Engineer: The site on this bacterial GTP-binding protein mixes greasy and charged side chains across helices and a loop. A binder has to cover the nonpolar surface while making up for the water it strips from polar groups.

The target sequence is: MFGESHDLAIEFPKYKEIIHDLKMNDRHFARLFDEHEEVDAQLNRIEQGIEAHADEFVESLKLRRLHLKDELYGLVKQATNQA

The starting design, a 94-residue minibinder, is: ESEMARHLRAAKEGNSKEAKNFIRFLIEEFKDEPEAVEILKKILNAKGLSYRELLRRLAEFYEFMAGKYSLDEIFGGDEVALELFERFIFYAIL

Structure prediction before any mutation:
């Protein structure tokens, strides 16, 4: 039971569908998703050398991105359980 | 914590450098699987991929591998690595 194999071809399309539906129909999810996109874009620019920031600031952005991803994951898992 | 779990944690919390380090680890881990190595090397050698693009390519690699192996075979029963993998894949498709 625990450690049971997953069929990733089935799991990934289900997650993608639920993410899409939540973006369109859930304002809370959409706001979190948008903030995640902004933080991720900034981190990508920093990584590319387009922006320069103190290490402490960059670390705080990485933590924020991780927090946002965790929160979005919880919402998708909750929706998966209801579907 | 296994070496797989450590690399997964660094990659999901890091940047393009940590994601590429994870790819190098995977190439060694799957060195007896020429098709897997070929795919991973193409990802590693691609120029201009952002962190997000690297994660998406890795998720596609794992989808390919899931057609050949169970997740238990890939992770050797390491429950921490398995949980990190599920979150990693979710993070990659965001």
């Amino acid at each position: 039971m625990f450690g049971e194999s997953h069929d990733l071809a089935i799991e990934f399309p289900k997650y993608k569908e639920i993410i899409h539906d939540l973006k369109m129909n859930d304002r809370h999810f959409a706001r979190l998703f948008d903030e995640h996109e902004e933080v991720d874009a900034q981190l990508n620019r920093i990584e590319q050398g387009i922006e320069a920031h103190a290490d402490e600031f960059v670390e705080s952005l990485k933590l924020r991105r991780l927090h946002l991803k965790d929160e979005l994951y919880g919402l998708v898992k909750q929706a998966t359980n209801q579907a | 914590e296994s070496e797989m779990a450590r690399h997964l944690r660094a990659a999901k919390e890091g940047n393009s450098k940590e994601a590429k380090n994870f790819i190098r680890f995977l190439i060694e881990e799957f060195k007896d699987e020429p098709e897997a190595v070929e795919i991973l090397k193409k990802i590693l050698n691609a120029k201009g991929l952002s962190y997000r693009e690297l994660l998406r390519r890795l998720a596609e690699f794992y989808e390919f591998m899931a057609g050949k192996y169970s997740l238990d075979e890939i992770f050797g029963g390491d429950e921490v690595a398995l949980e990190l993998f599920e979150r990693f894949i979710f993070y990659a498709i965001l």

Analyst: Every structure and every effect on binding we discuss is predicted by computer, not measured. Each trial is made from the best design so far and compared with it.

Engineer: The first trial is K17V, in the binder's second helix. What happens?

Analyst: Computed binding stays about level. The starting design has no reliable placement on the target, so the lysine's contacts are unknown, and the valine finds no consistent partner. The mutation is not kept.

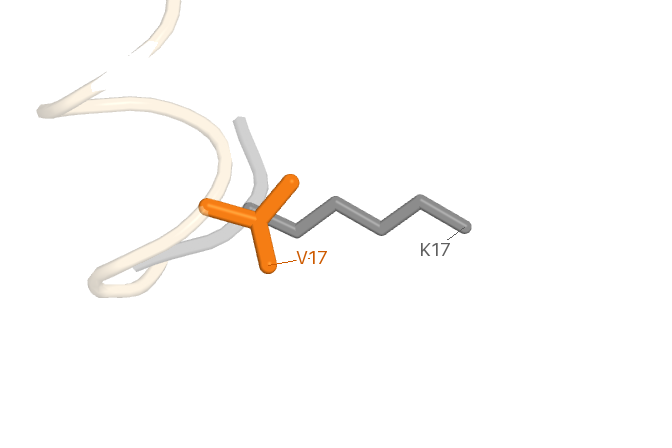
Close-up of K17V, with no target residue near enough to draw; close-ups show the old side chain in gray, the new one in orange and target residues in blue. Here and below, any dashes link polar atoms that lie close in one sampled model; some don't hold up in repeat predictions, and the text doesn't count them.

Engineer: What about A59L, in the fourth helix?

Analyst: It is predicted to be tolerated, without a gain. Leucine offers more nonpolar surface than alanine, but the binder's position is uncertain with either, and alanine stays.

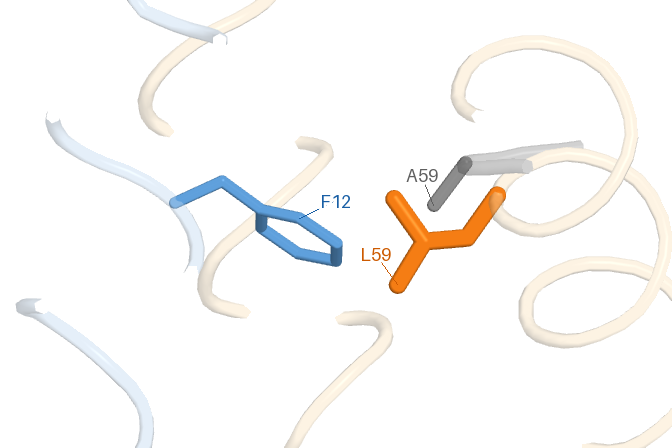
Close-up of A59L with target residue F12.

Engineer: And D72Q, in the fifth helix?

Analyst: Computed binding is essentially unchanged. Trading a negative charge for a neutral amide leaves the docking unresolved, so we continue from the starting design.

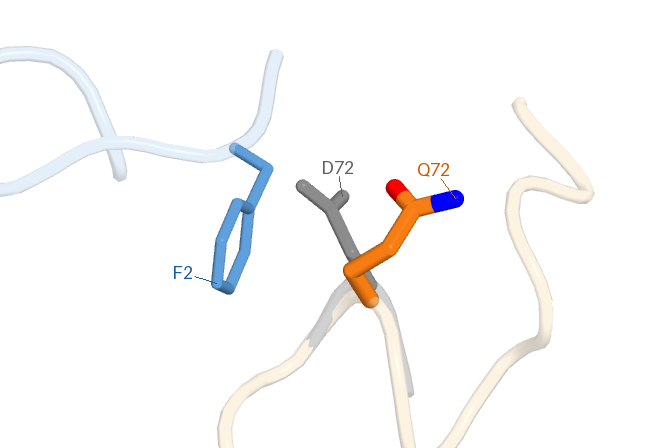
D72Q with target F2, the old binder laid onto the new pose.

Engineer: How does F90H fare, in the sixth helix?

Analyst: Computed binding goes down. Histidine is smaller and more polar than phenylalanine, so lost hydrophobic surface may be the cause, though neither version has dependable contacts to show it.

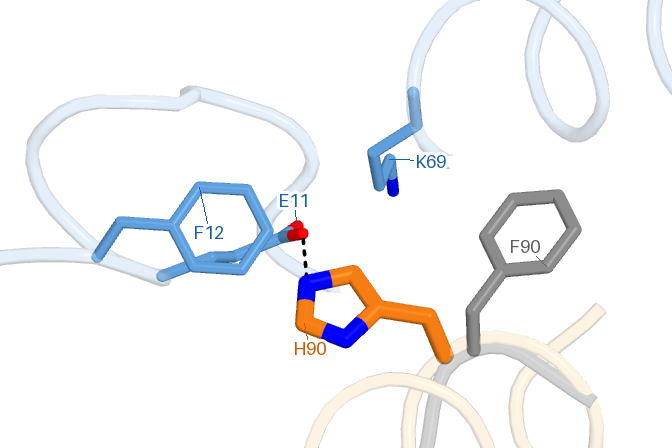
F90H with target E11, F12 and K69, the old binder superimposed on the new pose.

Engineer: Y51W/L55I/I89D changes two positions in the fourth helix and one in the sixth. What is the result?

Analyst: The combination is predicted to be damaging. It enlarges an aromatic ring, moves an aliphatic branch and puts a charge in place of a hydrophobic group. With the mutations made together and no trustworthy placement before or after, none can be singled out.

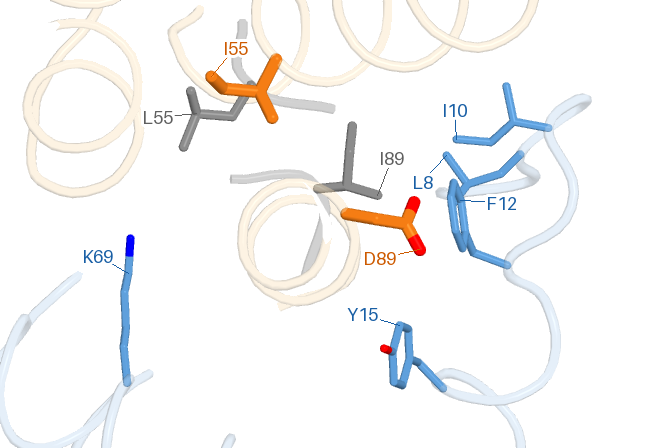
I89D and L55I with target L8, I10, F12, Y15 and K69.

Engineer: What does L94Y do at the binder's very end?

Analyst: Computed binding goes down. A rigid phenol may fit this loop position less well than leucine, but the complex is too uncertain in both cases to say.

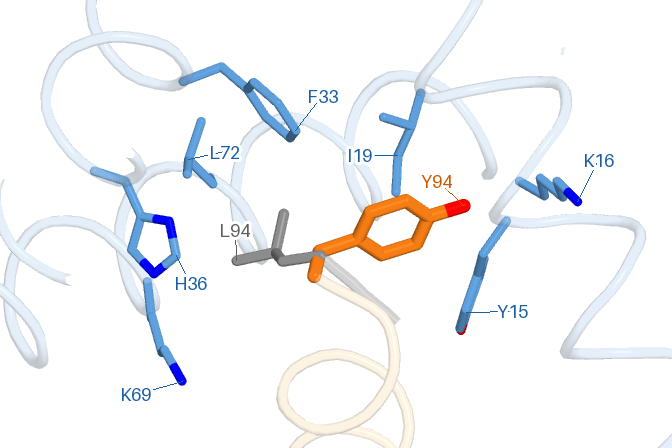
L94Y with target Y15, K16, I19, F33, H36, K69 and L72.

Engineer: Back in the fifth helix, what about D72E?

Analyst: That is predicted to be tolerated, with no advantage to carry forward. Aspartate has no assignable contacts, and the longer glutamate makes no lasting one. Together with D72Q, this suggests that neither length nor charge matters much here in the starting design.

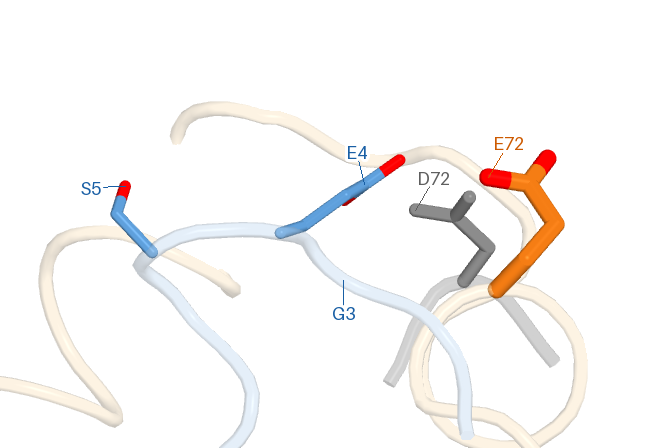
D72E with target G3, E4 and S5.

Engineer: And Y51K, in the fourth helix?

Analyst: This mutation is predicted to be damaging. A flexible, positively charged chain replaces a flat ring. Neither design docks convincingly, so contacts do not explain the loss.

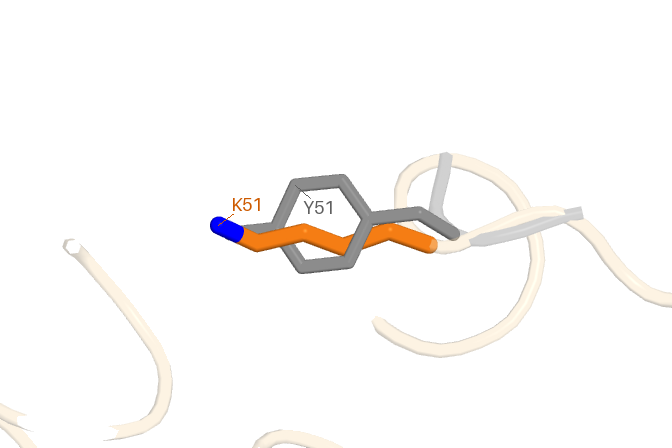
Y51K, with the old binder laid onto the new pose and no target residue close enough to draw.

Engineer: What happens with Y91I, in the sixth helix?

Analyst: Computed binding goes down. Isoleucine gives up both the aromatic ring and its hydrogen-bonding hydroxyl. Either could matter, but the binder's placement remains unsettled.

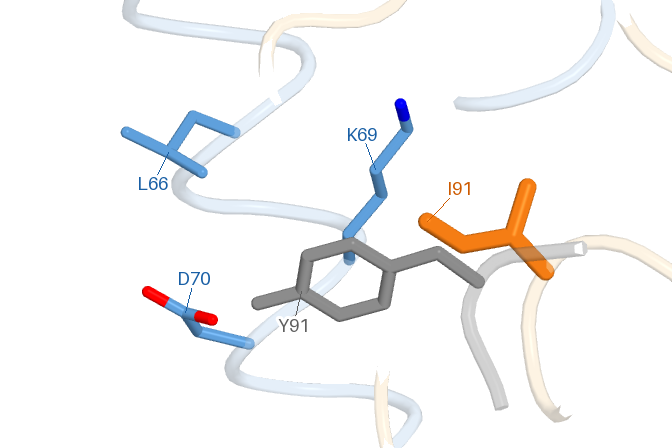
Y91I with target L66, K69 and D70.

Engineer: E79I/E86R/F90N lies entirely in that helix. How does it compare?

Analyst: It is predicted to be damaging. One negative charge is removed, another is reversed, and a ring becomes a small amide. The result echoes F90H, but with no reliable contacts and two accompanying mutations, F90N cannot take the blame alone.

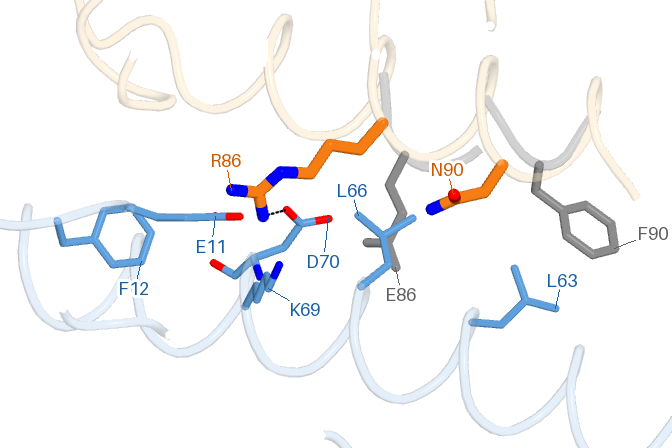
E86R and F90N with target E11, F12, L63, L66, K69 and D70, the old binder overlaid on the new pose.

Engineer: What about A59S, in the fourth helix?

Analyst: Computed binding hardly moves. A small hydroxyl does no more than leucine to define how the binder sits, and the starting design remains the best so far.

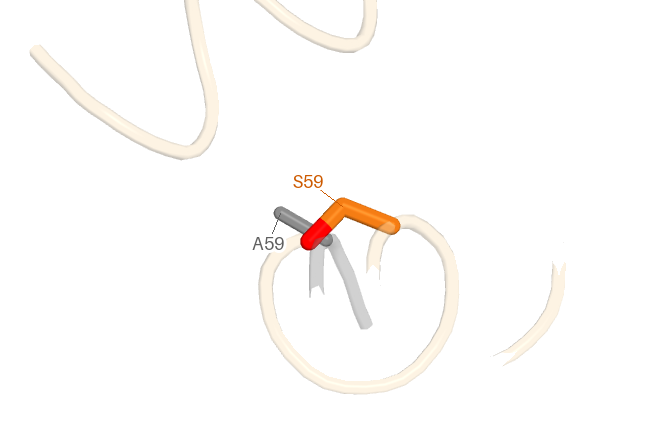
A59S, with no target residue within drawing distance.

Engineer: And E79M, early in the sixth helix?

Analyst: It is predicted to be tolerated, but is no improvement and is left behind. Methionine replaces a carboxylate with a nonpolar chain, and the interface is undetermined either way.

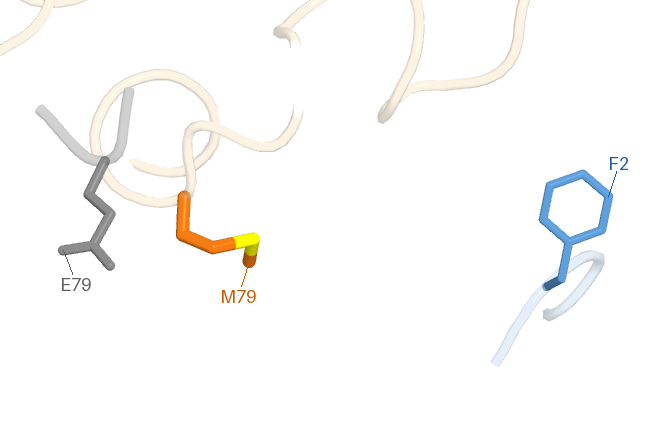
E79M with target F2.

Engineer: At the other end of that helix, what does I93Q do?

Analyst: Computed binding goes up sharply, making this the best design so far. With isoleucine there is no dependable placement. Glutamine hydrogen-bonds to the backbone of target P13, Y15 and K16, and rests against Y15 and K16. Here the target's loop runs into a helix, where backbone groups often lack partners within their own chain. An amide can both donate and accept hydrogen bonds, which isoleucine's side chain cannot, so it plausibly fixes the binder in place. I93Q is carried forward.

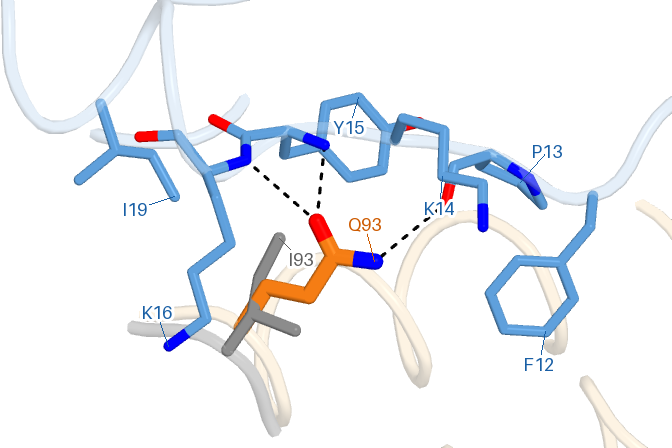
I93Q with target F12, P13, K14, Y15, K16 and I19.

Engineer: On that background, what about F90V, one helical turn away?

Analyst: It is predicted to be severely damaging. Binder F90 nestles among target Y15, I19, L72, Y73 and V76, whereas valine keeps only Y15, Y73 and V76. The binder also shifts. Its G14 backbone loses a hydrogen bond to target R65, and its N15 loses those to target E47 and R65. In exchange, its K12 backbone bonds to target K69, and its L71 and F85 meet target L8. Valine is probably too short to fill this hydrophobic pocket, so phenylalanine stays.

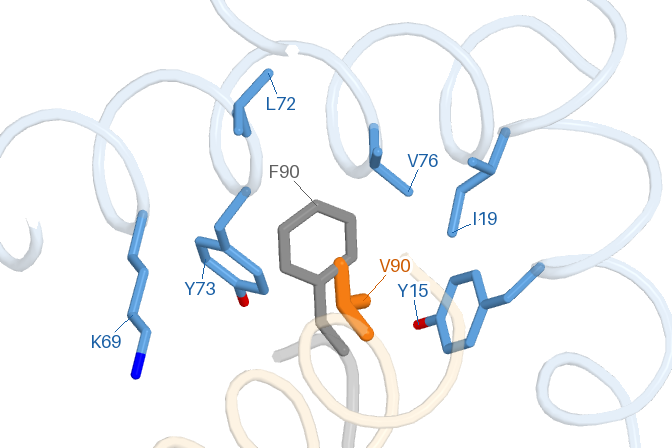
F90V with target Y15, I19, K69, L72, Y73 and V76.

Engineer: How does K12M fare, in the first helix?

Analyst: Computed binding goes up, and the mutation joins I93Q in the best design so far. Lysine only grazes target L66 and K69, and methionine just brushes L66. Removing a positive charge near a target lysine may help, as may offering a nonpolar chain to a leucine, but such faint contacts do not establish the reason.

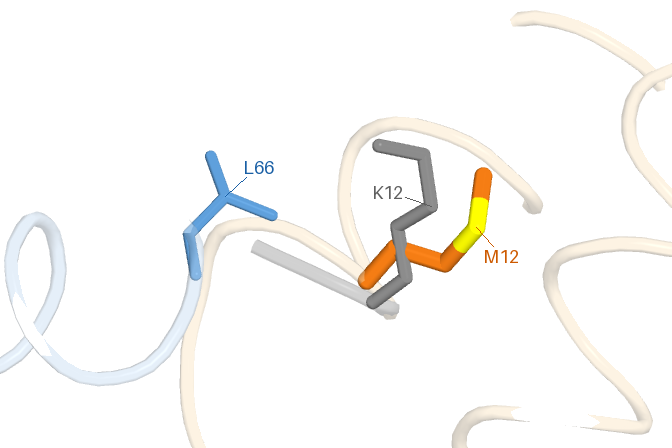
K12M with target L66.

Engineer: N15D/A59L/Y62F changes the loop after the first helix and two positions in the fourth. What is the outcome?

Analyst: The set is predicted to be advantageous, and all three mutations are kept. Binder N15 hydrogen-bonds to target E47 and R65; aspartate instead lies against target K62 and forms a salt bridge with it, though it sits near the like charge of E47. Binder A59 scarcely reaches target F12, while leucine packs against it. The binder's ring at position 62 contacts F12 with or without its hydroxyl.

Elsewhere, binder Q93 picks up the hydrogen bond to the target P13 backbone also seen in the I93Q trial, but loses its packing against target K16. Binder F85 and L94 lose contact with target P13 and I19, respectively. The salt bridge and fuller cover of F12 are plausible reasons for the gain, but no mutation is isolated here. A59L alone is neutral in the starting design, a different background.

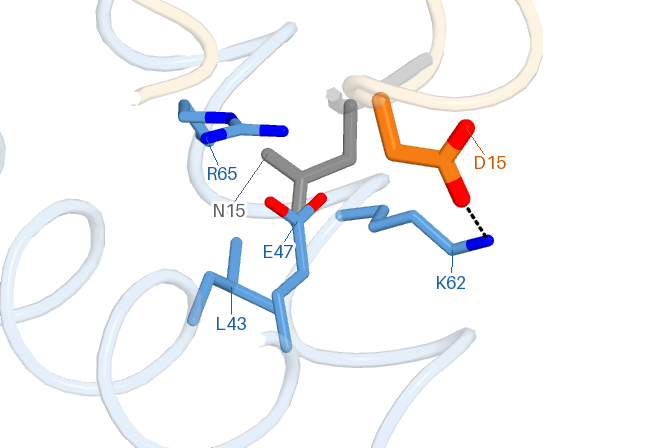
N15D with target L43, E47, K62 and R65.

Engineer: Returning to the sixth helix, what does Q93L do?

Analyst: Computed binding goes down. Glutamine hydrogen-bonds to the backbone of target P13 and Y15, lies against K14 and Y15, and bonds through its own backbone to K16. Leucine merely leans on K16. Binder F62 and A66 also leave target F12, and binder E63 loses its salt bridge to target K14. New contacts from binder A66 and F85 to target L8, and from binder L71 to target H6, do not make up the difference. As with isoleucine, the likely problem is a side chain unable to hydrogen-bond.

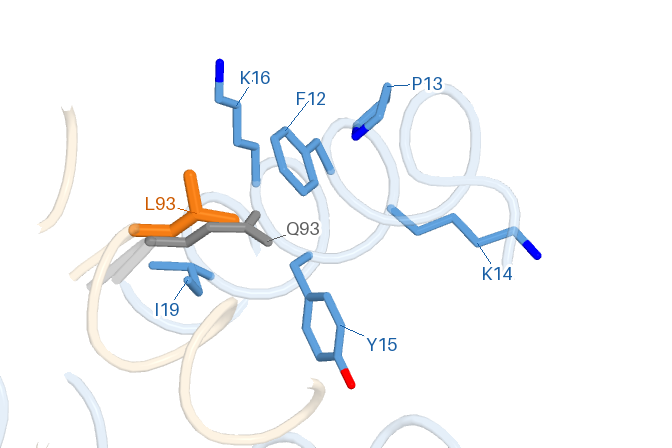
Q93L with target F12, P13, K14, Y15, K16 and I19.

Engineer: And Q93H?

Analyst: It is predicted to be damaging too, so glutamine stays. Histidine trades glutamine's hydrogen bonds for a bond to the target F12 backbone, and packs against F12, Y15 and K16. Binder F62, E63 and A66 lose the same contacts as with leucine, while binder L71 and F85 reach target L8 and binder E86 forms a salt bridge with target K77. Polarity alone appears insufficient; the reach and geometry of the amide probably matter.

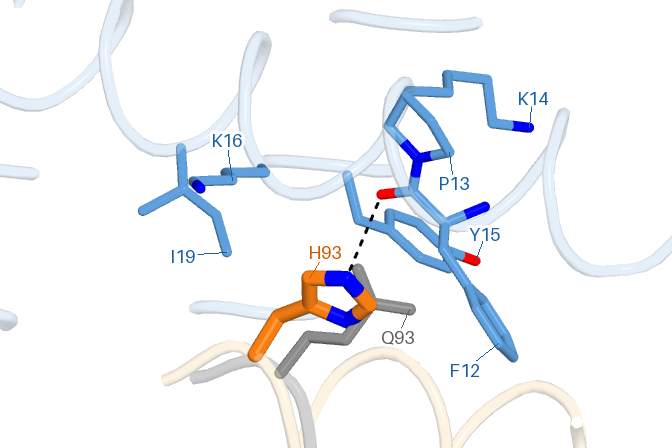
Q93H with target F12, P13, K14, Y15, K16 and I19.

Engineer: Which design ranks highest overall?

Analyst: The one carrying K12M/N15D/A59L/Y62F/I93Q. Its computed binding is far above that of the starting design, and its interface is predicted with confidence.

Its sequence is: ESEMARHLRAAMEGDSKEAKNFIRFLIEEFKDEPEAVEILKKILNAKGLSYRELLRRLLEFFEFMAGKYSLDEIFGGDEVALELFERFIFYAQL

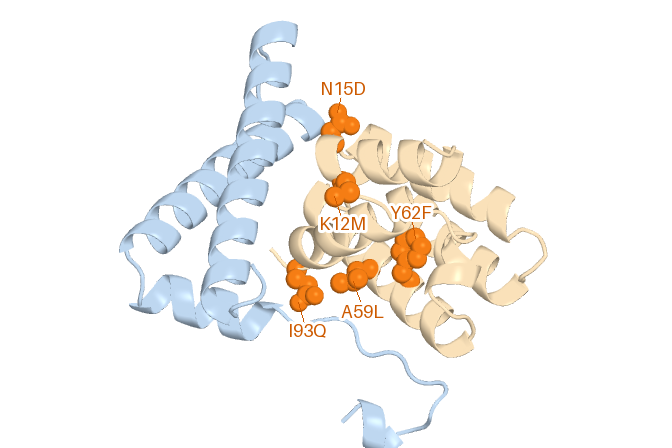
The whole final complex, with the target pale blue, the binder pale orange and side chains that differ from the start as orange spheres.

Engineer: So what does this target want from a binder?

Analyst: The predictions most clearly favor two anchors on the sixth helix: glutamine at 93, pairing with the target backbone around P13 and Y15, and phenylalanine at 90, filling the pocket of target Y15, I19, L72, Y73 and V76. Nearby, binder Y91 contacts target L66 and K69 and hydrogen-bonds to D70, while binder L94 sits against target F33, H36, K69 and L72. Binder Y51 rests on target R65. Computed binding goes down with the replacements tried at those three positions, though only the poorly placed starting design provides that evidence.

The favored model also surrounds target F12 with mostly nonpolar side chains, including binder L59, F62, A66, L71, F85 and I89. Salt bridges join binder D15 to target K62, R52 to target E37 and D40, E63 to target K14, and R87 to target D70, although their individual worth is untested. At binder position 12, methionine is preferred to lysine.

The predictions argue against a smaller or more polar residue at 90, and against an aliphatic side chain or histidine at 93. They favor hydrophobic bulk where the target offers a pocket, and a well-placed amide where it offers backbone.